# Editing a nanobody against the FKBP-type domain of FK506-binding protein 4

A lone tryptophan, set in a helix and accompanied by phenylalanines and tyrosines, marks the site studied here. It belongs to the target, the FKBP-type PPIase domain of FK506-binding protein 4 from Candida glabrata. The binder is a 121-residue nanobody.

Target sequence: GSKVGMRYIGKLKNGKVFDKNTSGKPFYFKLHRGEVIKGWDIGVTGMAIGGERRIVIPAPYAYGKQTLPGIPANSELTFDVKLVSLK

Starting binder: EVQLVESGGRLVRTGGSLRLSCAASGDIFSIYAMGWFRQAPGKEREVVAEIRLDDGSTWHADFVKGRFTISRDNAKNTVYLQMNSLKPEDTAVYYCAARGPRMVLVYPYHWGQGTQVTVSS

Modelled complex:
Amino acid sequence: GSKVGMRYIGKLKNGKVFDKNTSGKPFYFKLHRGEVIKGWDIGVTGMAIGGERRIVIPAPYAYGKQTLPGIPANSELTFDVKLVSLK
Amino acid sequence: EVQLVESGGRLVRTGGSLRLSCAASGDIFSIYAMGWFRQAPGKEREVVAEIRLDDGSTWHADFVKGRFTISRDNAKNTVYLQMNSLKPEDTAVYYCAARGPRMVLVYPYHWGQGTQVTVSS
């Protein structure tokens, strides 16, 4: 339920960036409230403020078989994340 | 809250053309991009095209390049999908979709109700 503020770079398996937040307002969400894909709730749990992780999310914990602009079906996603705020 | 209303789906012959429209209302200032998805019976919903509202840049799936064009009318908060050279495999329910800038959200899209496009031989 904690509110977290995040910086991130999201990449496809081939290294192509499909989403990022590296400047400006951090991305804020409440942990374990179903606001983000499952792999994020799992992967960012237990981070400390200032902490950085690389999380590799298999498709079932991301978007599965659905296609999105620039994200093929069954895509594994890799995020480099940094926790910048915890409330 | 964002509401999306599609129109324009109908039966057309192979090789024909059709233009779909989607009007957005409600909290329209939260919308970063609008686009079209489609879902044929027994298949997963798939993205067809997207247009970003900040710079007008477009993205089209490879299976529709050269045939479908997404465009917009900012004065009405309306996007269009011009569909040319239609094939039977284009038969599907076409959904308008709108999203904010963050792809990591579980529910990144607001969805319309869908409009049926049927392409006959």
């Amino acid at each position: 339920g904690s509110k977290v503020g995040m910086r991130y770079i999201g990449k496809l398996k081939n290294g192509k960036v499909f989403d990022k937040n590296t400047s400006g307002k951090p991305f804020y969400f409440k942990l374990h409230r179903g606001e983000v894909i499952k792999g994020w709730d799992i992967g960012v749990t237990g981070m400390a403020i200032g902490g950085e992780r690389r999380i590799v999310i298999p498709a079932p914990y991301a978007y599965g078989k659905q296609t999105l602009p620039g994200i093929p079906a069954n895509s594994e996603l890799t995020f480099d994340v940094k926790l910048v705020s915890l409330k | 809250e964002v509401q999306l209303v599609e129109s324009g789906g109908r039966l057309v012959r192979t090789g024909g053309s059709l233009r779909l429209s989607c009007a957005a209302s409600g909290d329209i200032f939260s919308i970063y991009a609008m686009g079209w998805f489609r879902q044929a019976p027994g298949k997963e919903r798939e993205v067809v095209a997207e247009i970003r509202l900040d710079d007008g840049s477009t993205w089209h799936a490879d299976f529709v390049k050269g045939r479908f064009t997404i465009s917009r009318d900012n004065a009405k908060n309306t996007v269009y999908l011009q569909m040319n050279s239609l094939k039977p495999e284009d038969t599907a329910v076409y959904y308008c979709a709108a999203r904010g800038p963050r792809m990591v959200l579980v529910y990144p899209y607001h969805w319309g109700q869908g409009t049926q496009v049927t392409v006959s031989s």

Numbering runs sequentially along each chain and follows no antibody scheme. Every structure is predicted, and every reported effect rests on a computed assessment of the interface rather than a measurement.

At the start, the binder's CDR3 loop lies across the target's aromatic residues, including Trp40, and reaches its acidic Asp19 and Glu35. Framework and CDR2 residues meet the target loop from Thr67 to Pro69. Each design is made from, and compared with, the best so far, called the baseline.

## p.Arg102Asn and p.Val104Asn

Binder Arg102, in CDR3, forms a salt bridge with target Asp19, hydrogen-bonds to Tyr8 and the Lys20 backbone, and rests on Phe27. Binder Val104 sits among target Tyr8, Phe27, Trp40 and Phe79, pairing backbones with Ile37. With asparagine at both positions, the nanobody is predicted to bind more loosely. No reliable pose emerges, but burying a polar amide among aromatic rings is plausibly costly.

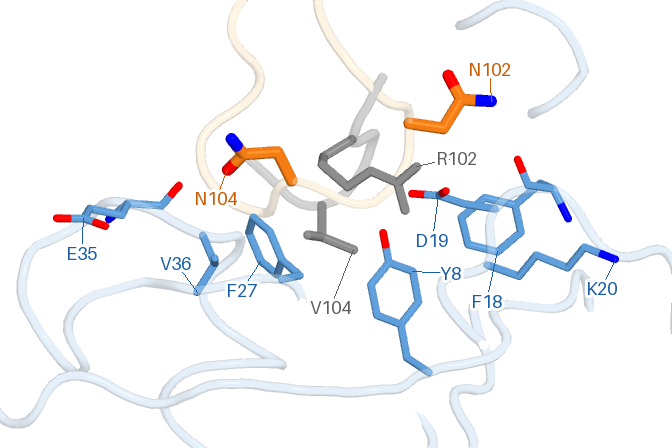
Edits p.Arg102Asn and p.Val104Asn are laid onto the earlier pose, with old side chains gray, new ones orange and target residues, including Tyr8, Asp19 and Phe27, blue. Here and below, any dashes link polar atoms that lie close in one sampled model; the text counts only contacts that most of the models share.

## p.Met103His and p.Leu105Trp

In CDR3, Met103 touches target Asp19 and Leu68 while its backbone hydrogen-bonds to Asp19 and Tyr63; binder Leu105 leans on target Phe27. Modelling these edits suggests poorer binding. The new contacts are uncertain, though rigid rings may fit less readily than the aliphatic chains they replace.

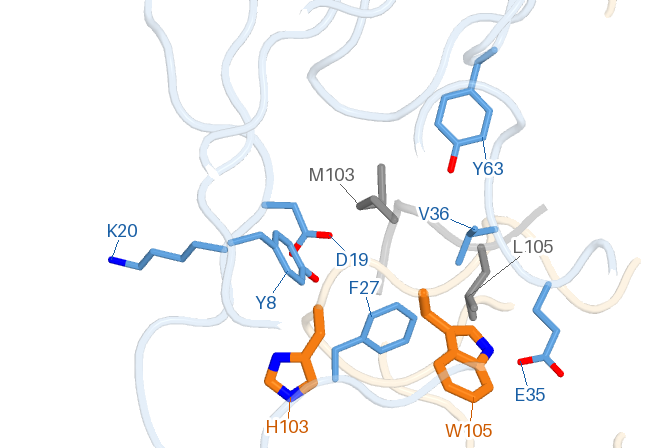
Edits p.Met103His and p.Leu105Trp are laid onto the earlier pose beside target Asp19, Phe27 and Tyr63.

## p.Val106Tyr and p.Pro108Tyr

Further along CDR3, Val106 lies against target Gly34, Glu35 and Val36, pairing backbones with Glu35, whereas binder Pro108 has no lasting contact. The predicted effect of two tyrosines is unfavorable. The binder cannot be placed confidently; a ring at position 106 may crowd the target loop.

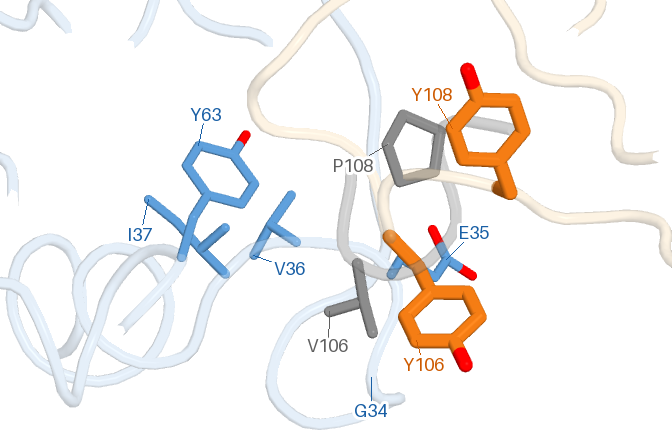
Edits p.Val106Tyr and p.Pro108Tyr appear with target Gly34, Glu35 and Val36.

## p.Met103Val and p.Tyr109Ala

CDR3 residues Met103 and Tyr109 both touch target Leu68. Computed binding strength for this design seems lower than for the baseline. No dependable pose explains why, although shortening both side chains could leave that leucine poorly covered.

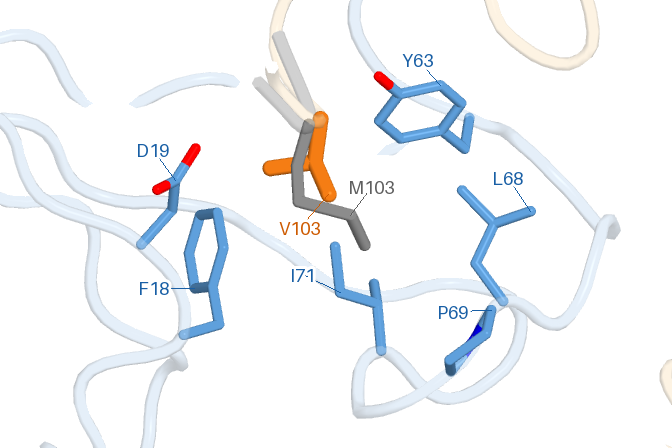
Edit p.Met103Val appears with target Asp19, Tyr63 and Leu68.

## p.Leu105Lys and p.Tyr109Met

Binder Leu105 and Tyr109 rest on target Phe27 and Leu68, respectively. The computed verdict on replacing them is destabilizing for binding. The resulting geometry is unresolved, and the loss could come from either edit.

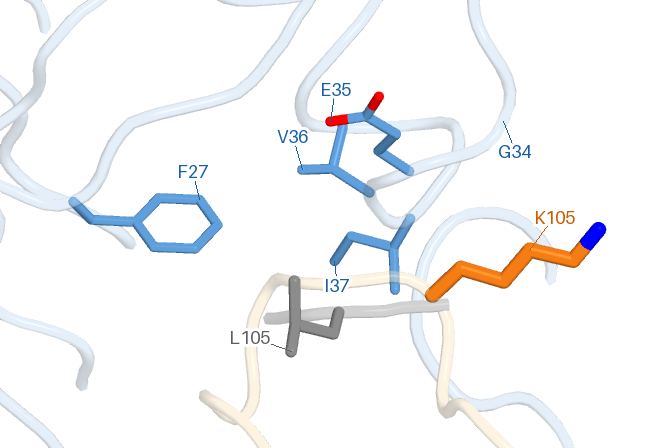
Edit p.Leu105Lys appears with target Phe27 and Glu35.

## p.Arg102Pro and p.Tyr107Lys

Binder Arg102 supplies polar bonds around target Asp19, while Tyr107, also in CDR3, makes no steady contact. This pair is predicted to be unfavorable for binding, so the starting design remains the baseline. No trustworthy pose results; proline donates no hydrogen bond and may distort the loop.

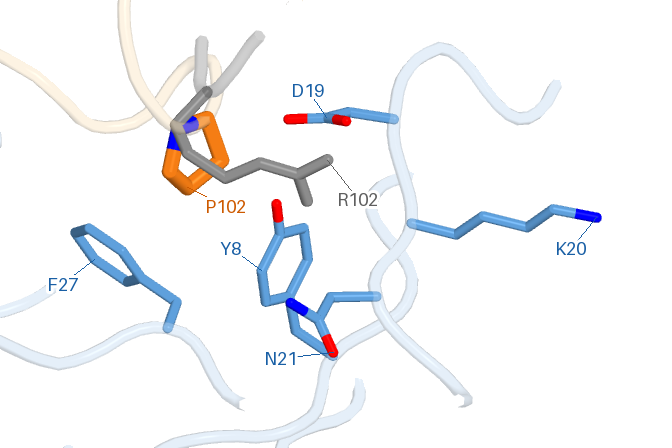
Edit p.Arg102Pro appears with target Tyr8, Asp19 and Lys20.

## p.Ser30Asp and p.Arg102Ser

Binder Ser30, in CDR1, has no persistent partner, whereas Arg102 engages target Tyr8, Asp19, Lys20 and Phe27. The edited nanobody is predicted to bind about as well as the baseline, which stands.

Binder Asp30 gains no contact, and Ser102 keeps only the hydrogen bond to target Tyr8 and the contact with Phe27. The arginine's salt bridge therefore appears dispensable.

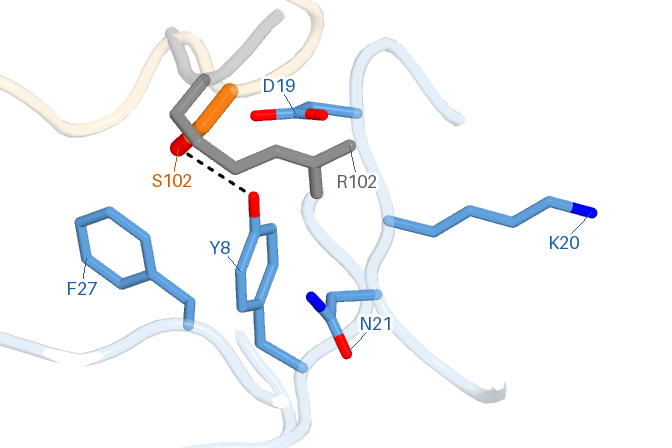
Edit p.Arg102Ser appears with target Tyr8, Asp19 and Phe27.

## p.Arg102Ser and p.Leu105Arg

The same serine edit now accompanies replacement of binder Leu105, whose only partner is target Phe27. Modelling suggests better binding, and both edits enter the baseline.

Binder Ser102 again meets target Tyr8 and Phe27. Binder Arg105 retains target Phe27, adding a hydrogen bond to the Tyr28 backbone and a salt bridge with Glu35. Arginine probably suits this position because its stem covers the ring while its charged tip reaches polar partners. The preceding result points to it as the source of the gain, without strictly isolating it.

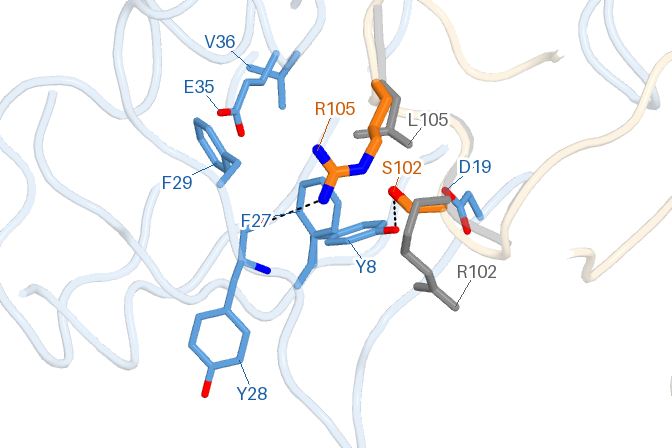
Edits p.Arg102Ser and p.Leu105Arg appear with target Tyr8, Phe27, Tyr28 and Glu35.

## p.Pro101Arg and p.Val106Ala

Binder Pro101, in CDR3, only grazes target Asp19, and binder Val106 lies against target Glu35 and Val36. The predicted effect is strongly favorable, and both edits are carried forward.

Binder Arg101 remains marginal to the interface. Binder Ala106 keeps the backbone bond to target Glu35 but packs only against Val36, while binder Val104 picks up contact with target Tyr8. A smaller side chain may let CDR3 settle better, but these contacts neither explain so large a gain nor assign it to one edit.

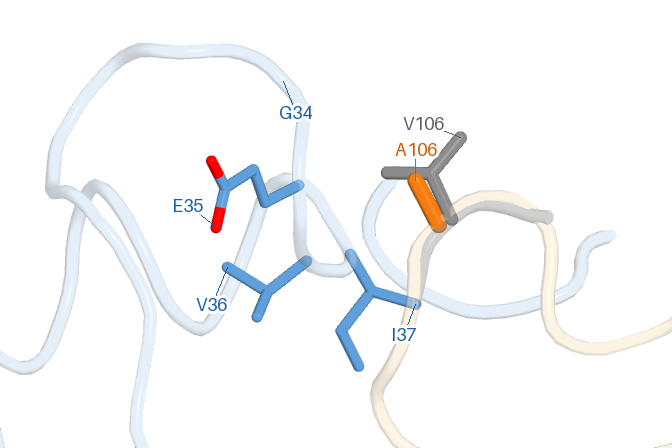
Edit p.Val106Ala appears with target Gly34 through Ile37.

## p.Ser102Gly and p.Ala106Ser

Binder Ser102 engages target Tyr8 and Phe27, and binder Ala106 meets target Glu35 and Val36. Predicted binding strength is far lower than for the baseline.

Binder Gly102 scarcely reaches the target. Binder Ser106 adds hydrogen bonds to the backbone of target Gly34 and Val36, and the backbone of binder Arg105 bonds to target Tyr63. These additions may fail to repay the lost contacts, glycine's flexibility or the cost of stripping water from a hydroxyl.

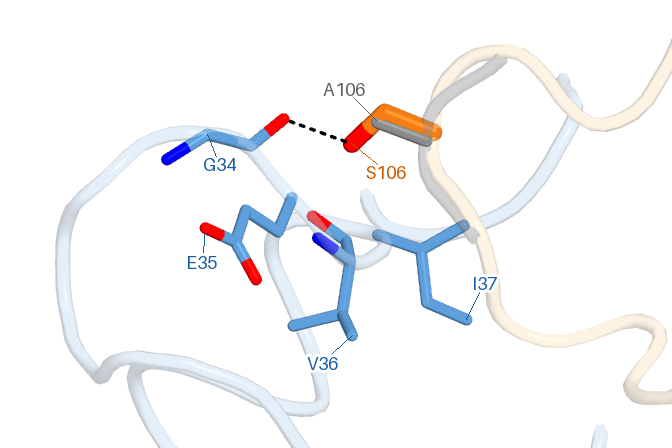
Edit p.Ala106Ser appears with target Gly34, Glu35 and Val36.

## p.Arg101Pro and p.Ser102Arg

Starting residues return in place of binder Arg101, which brushes target Asp19, and binder Ser102, which bonds to target Tyr8. The computed verdict is strongly destabilizing for binding.

Binder Arg102 now meets target Asn21, Phe27 and the Lys20 backbone, without recovering its original salt bridge. Binder Arg105 also loses its bonds to target Tyr28 and Glu35, suggesting that the reversions disturb the wider loop.

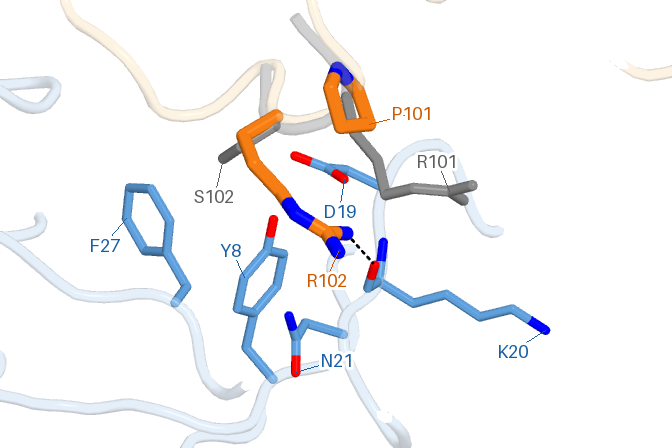
Edits p.Arg101Pro and p.Ser102Arg appear with target Asp19, Lys20, Asn21 and Phe27.

## p.Met103Arg and p.Pro108Ala

Binder Met103 rests against target Asp19 and Leu68, while binder Pro108 lacks a steady partner. This pair is predicted to be favorable for binding and joins the baseline.

Binder Arg103 preserves the backbone bonds to target Asp19 and Tyr63, lies against Phe18, Asp19 and Ile71, and hydrogen-bonds to the Pro69 backbone. Binder Ala108 makes no steady contact, and Val104 loses target Tyr8. Arginine's reach and polar tip plausibly help, though removing the proline could also relax the loop.

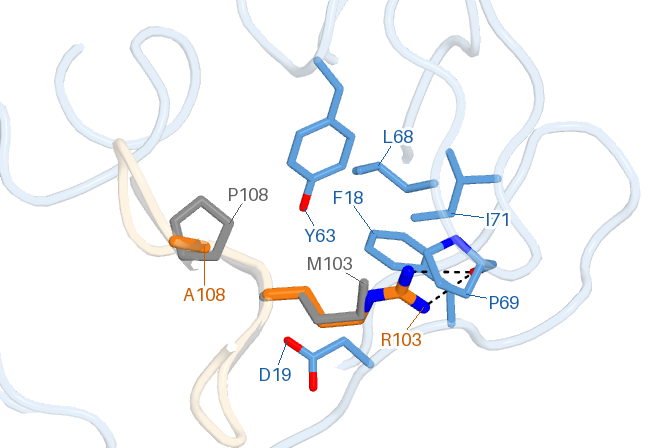
Edits p.Met103Arg and p.Pro108Ala appear with target Phe18, Asp19, Pro69 and Ile71.

## p.Glu50Ala and p.Arg101Ser

Binder Glu50, in CDR2, touches target Pro69, and binder Arg101 skims target Asp19. With both replaced, the nanobody is predicted to bind far more loosely. No convincing pose emerges. Either original residue might support the shape of CDR3, but their modest target contacts leave the loss unexplained.

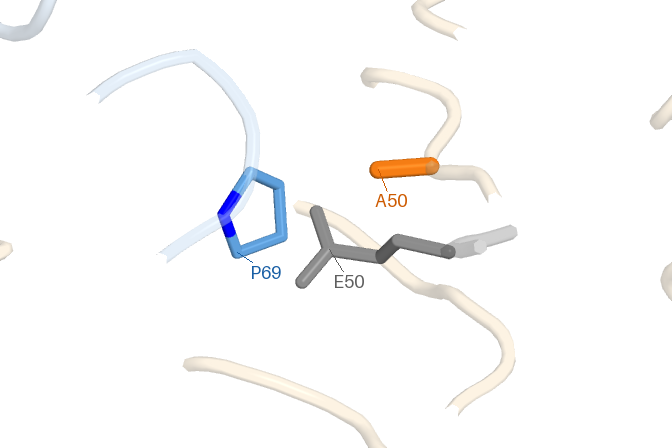
Edit p.Glu50Ala appears with target Pro69.

## p.Arg105Leu and p.Ala106Val

Binder Arg105 engages target Phe27, Tyr28 and Glu35, while binder Ala106 sits against target Val36. Modelling their reversion suggests much poorer binding.

Binder Leu105 keeps only target Phe27, and binder Val106 regains packing against target Glu35. The added nonpolar contact apparently cannot replace the lost polar bonds, and valine's bulk may itself be a cost.

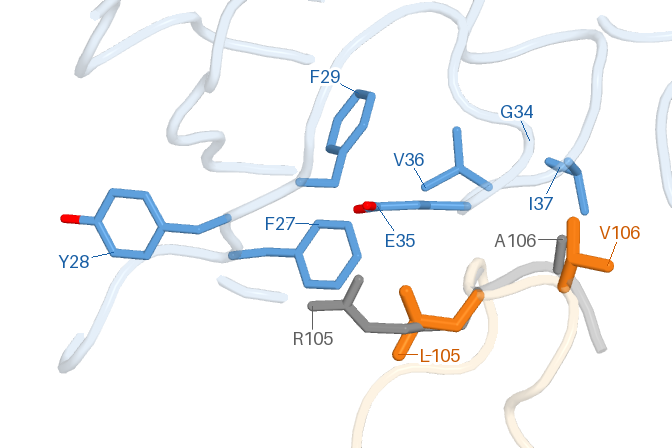
Edits p.Arg105Leu and p.Ala106Val appear with target Phe27, Tyr28, Glu35 and Val36.

## p.Ser102Arg and p.Arg105Leu

Binder Ser102 bonds to target Tyr8, and binder Arg105 to target Tyr28 and Glu35. The predicted effect of reverting both is strongly unfavorable.

Both replacements still touch target Phe27, and binder Arg102 reaches target Asn21 and the Lys20 backbone. The former polar bonds are gone, however, which probably contributes to the decline.

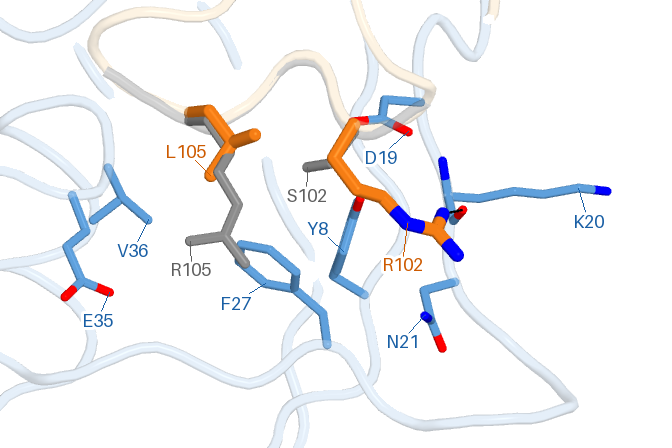
Edits p.Ser102Arg and p.Arg105Leu appear with target Lys20, Asn21, Phe27 and Glu35.

## p.Ser102Gly and p.Arg103Thr

Binder Ser102 contacts target Tyr8 and Phe27, and binder Arg103 stretches from target Asp19 to Pro69. Computed binding strength seems far lower than for the baseline. The pose is uncertain, but glycine lacks the bonding hydroxyl, and threonine is probably too short to span the same gap.

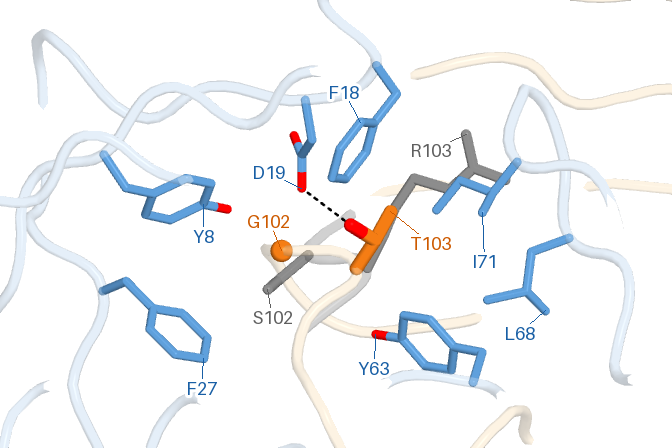
Edits p.Ser102Gly and p.Arg103Thr appear with target Tyr8, Phe18, Asp19 and Ile71.

## The resulting design and the target's preferences

The best design carries p.Pro101Arg, p.Arg102Ser, p.Met103Arg, p.Leu105Arg, p.Val106Ala and p.Pro108Ala, all in CDR3. Its interface is confidently modelled, and its predicted binding is far better than at the start.

Final binder: EVQLVESGGRLVRTGGSLRLSCAASGDIFSIYAMGWFRQAPGKEREVVAEIRLDDGSTWHADFVKGRFTISRDNAKNTVYLQMNSLKPEDTAVYYCAARGRSRVRAYAYHWGQGTQVTVSS

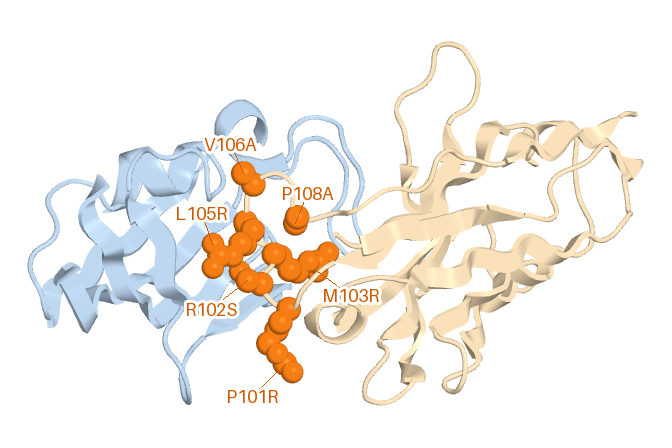
The whole final complex shows the target in pale blue, the binder in pale orange and the side chains that differ from the start as orange spheres.

Because edits always come in pairs, preferences at single positions are inferences. The predictions favor an interface carried by binder positions 102 to 106. Position 102 suits a small hydroxyl directed at target Tyr8, and position 104 a compact hydrophobe against target Phe27, Trp40 and Phe79. Arginines at 103 and 105 combine packing with polar bonds, the former to the backbone of target Pro69 and the latter to target Tyr28 and Glu35. Alanine at 106 maintains backbone pairing with target Glu35.

Around this core, the predictions favor retaining binder Arg101, whose role is unexplained, and Glu50 and Tyr109, which join the unedited Phe37, Arg45, Val47 and Trp59 in holding the target loop from Gln66 to Gly70. They disfavor designs with glycine or proline at 102, short branched residues at 103, a polar amide at 104, or bulky rings at 105 and 106. Once the favored core is in place, they also argue against restoring arginine at 102 or leucine at 105.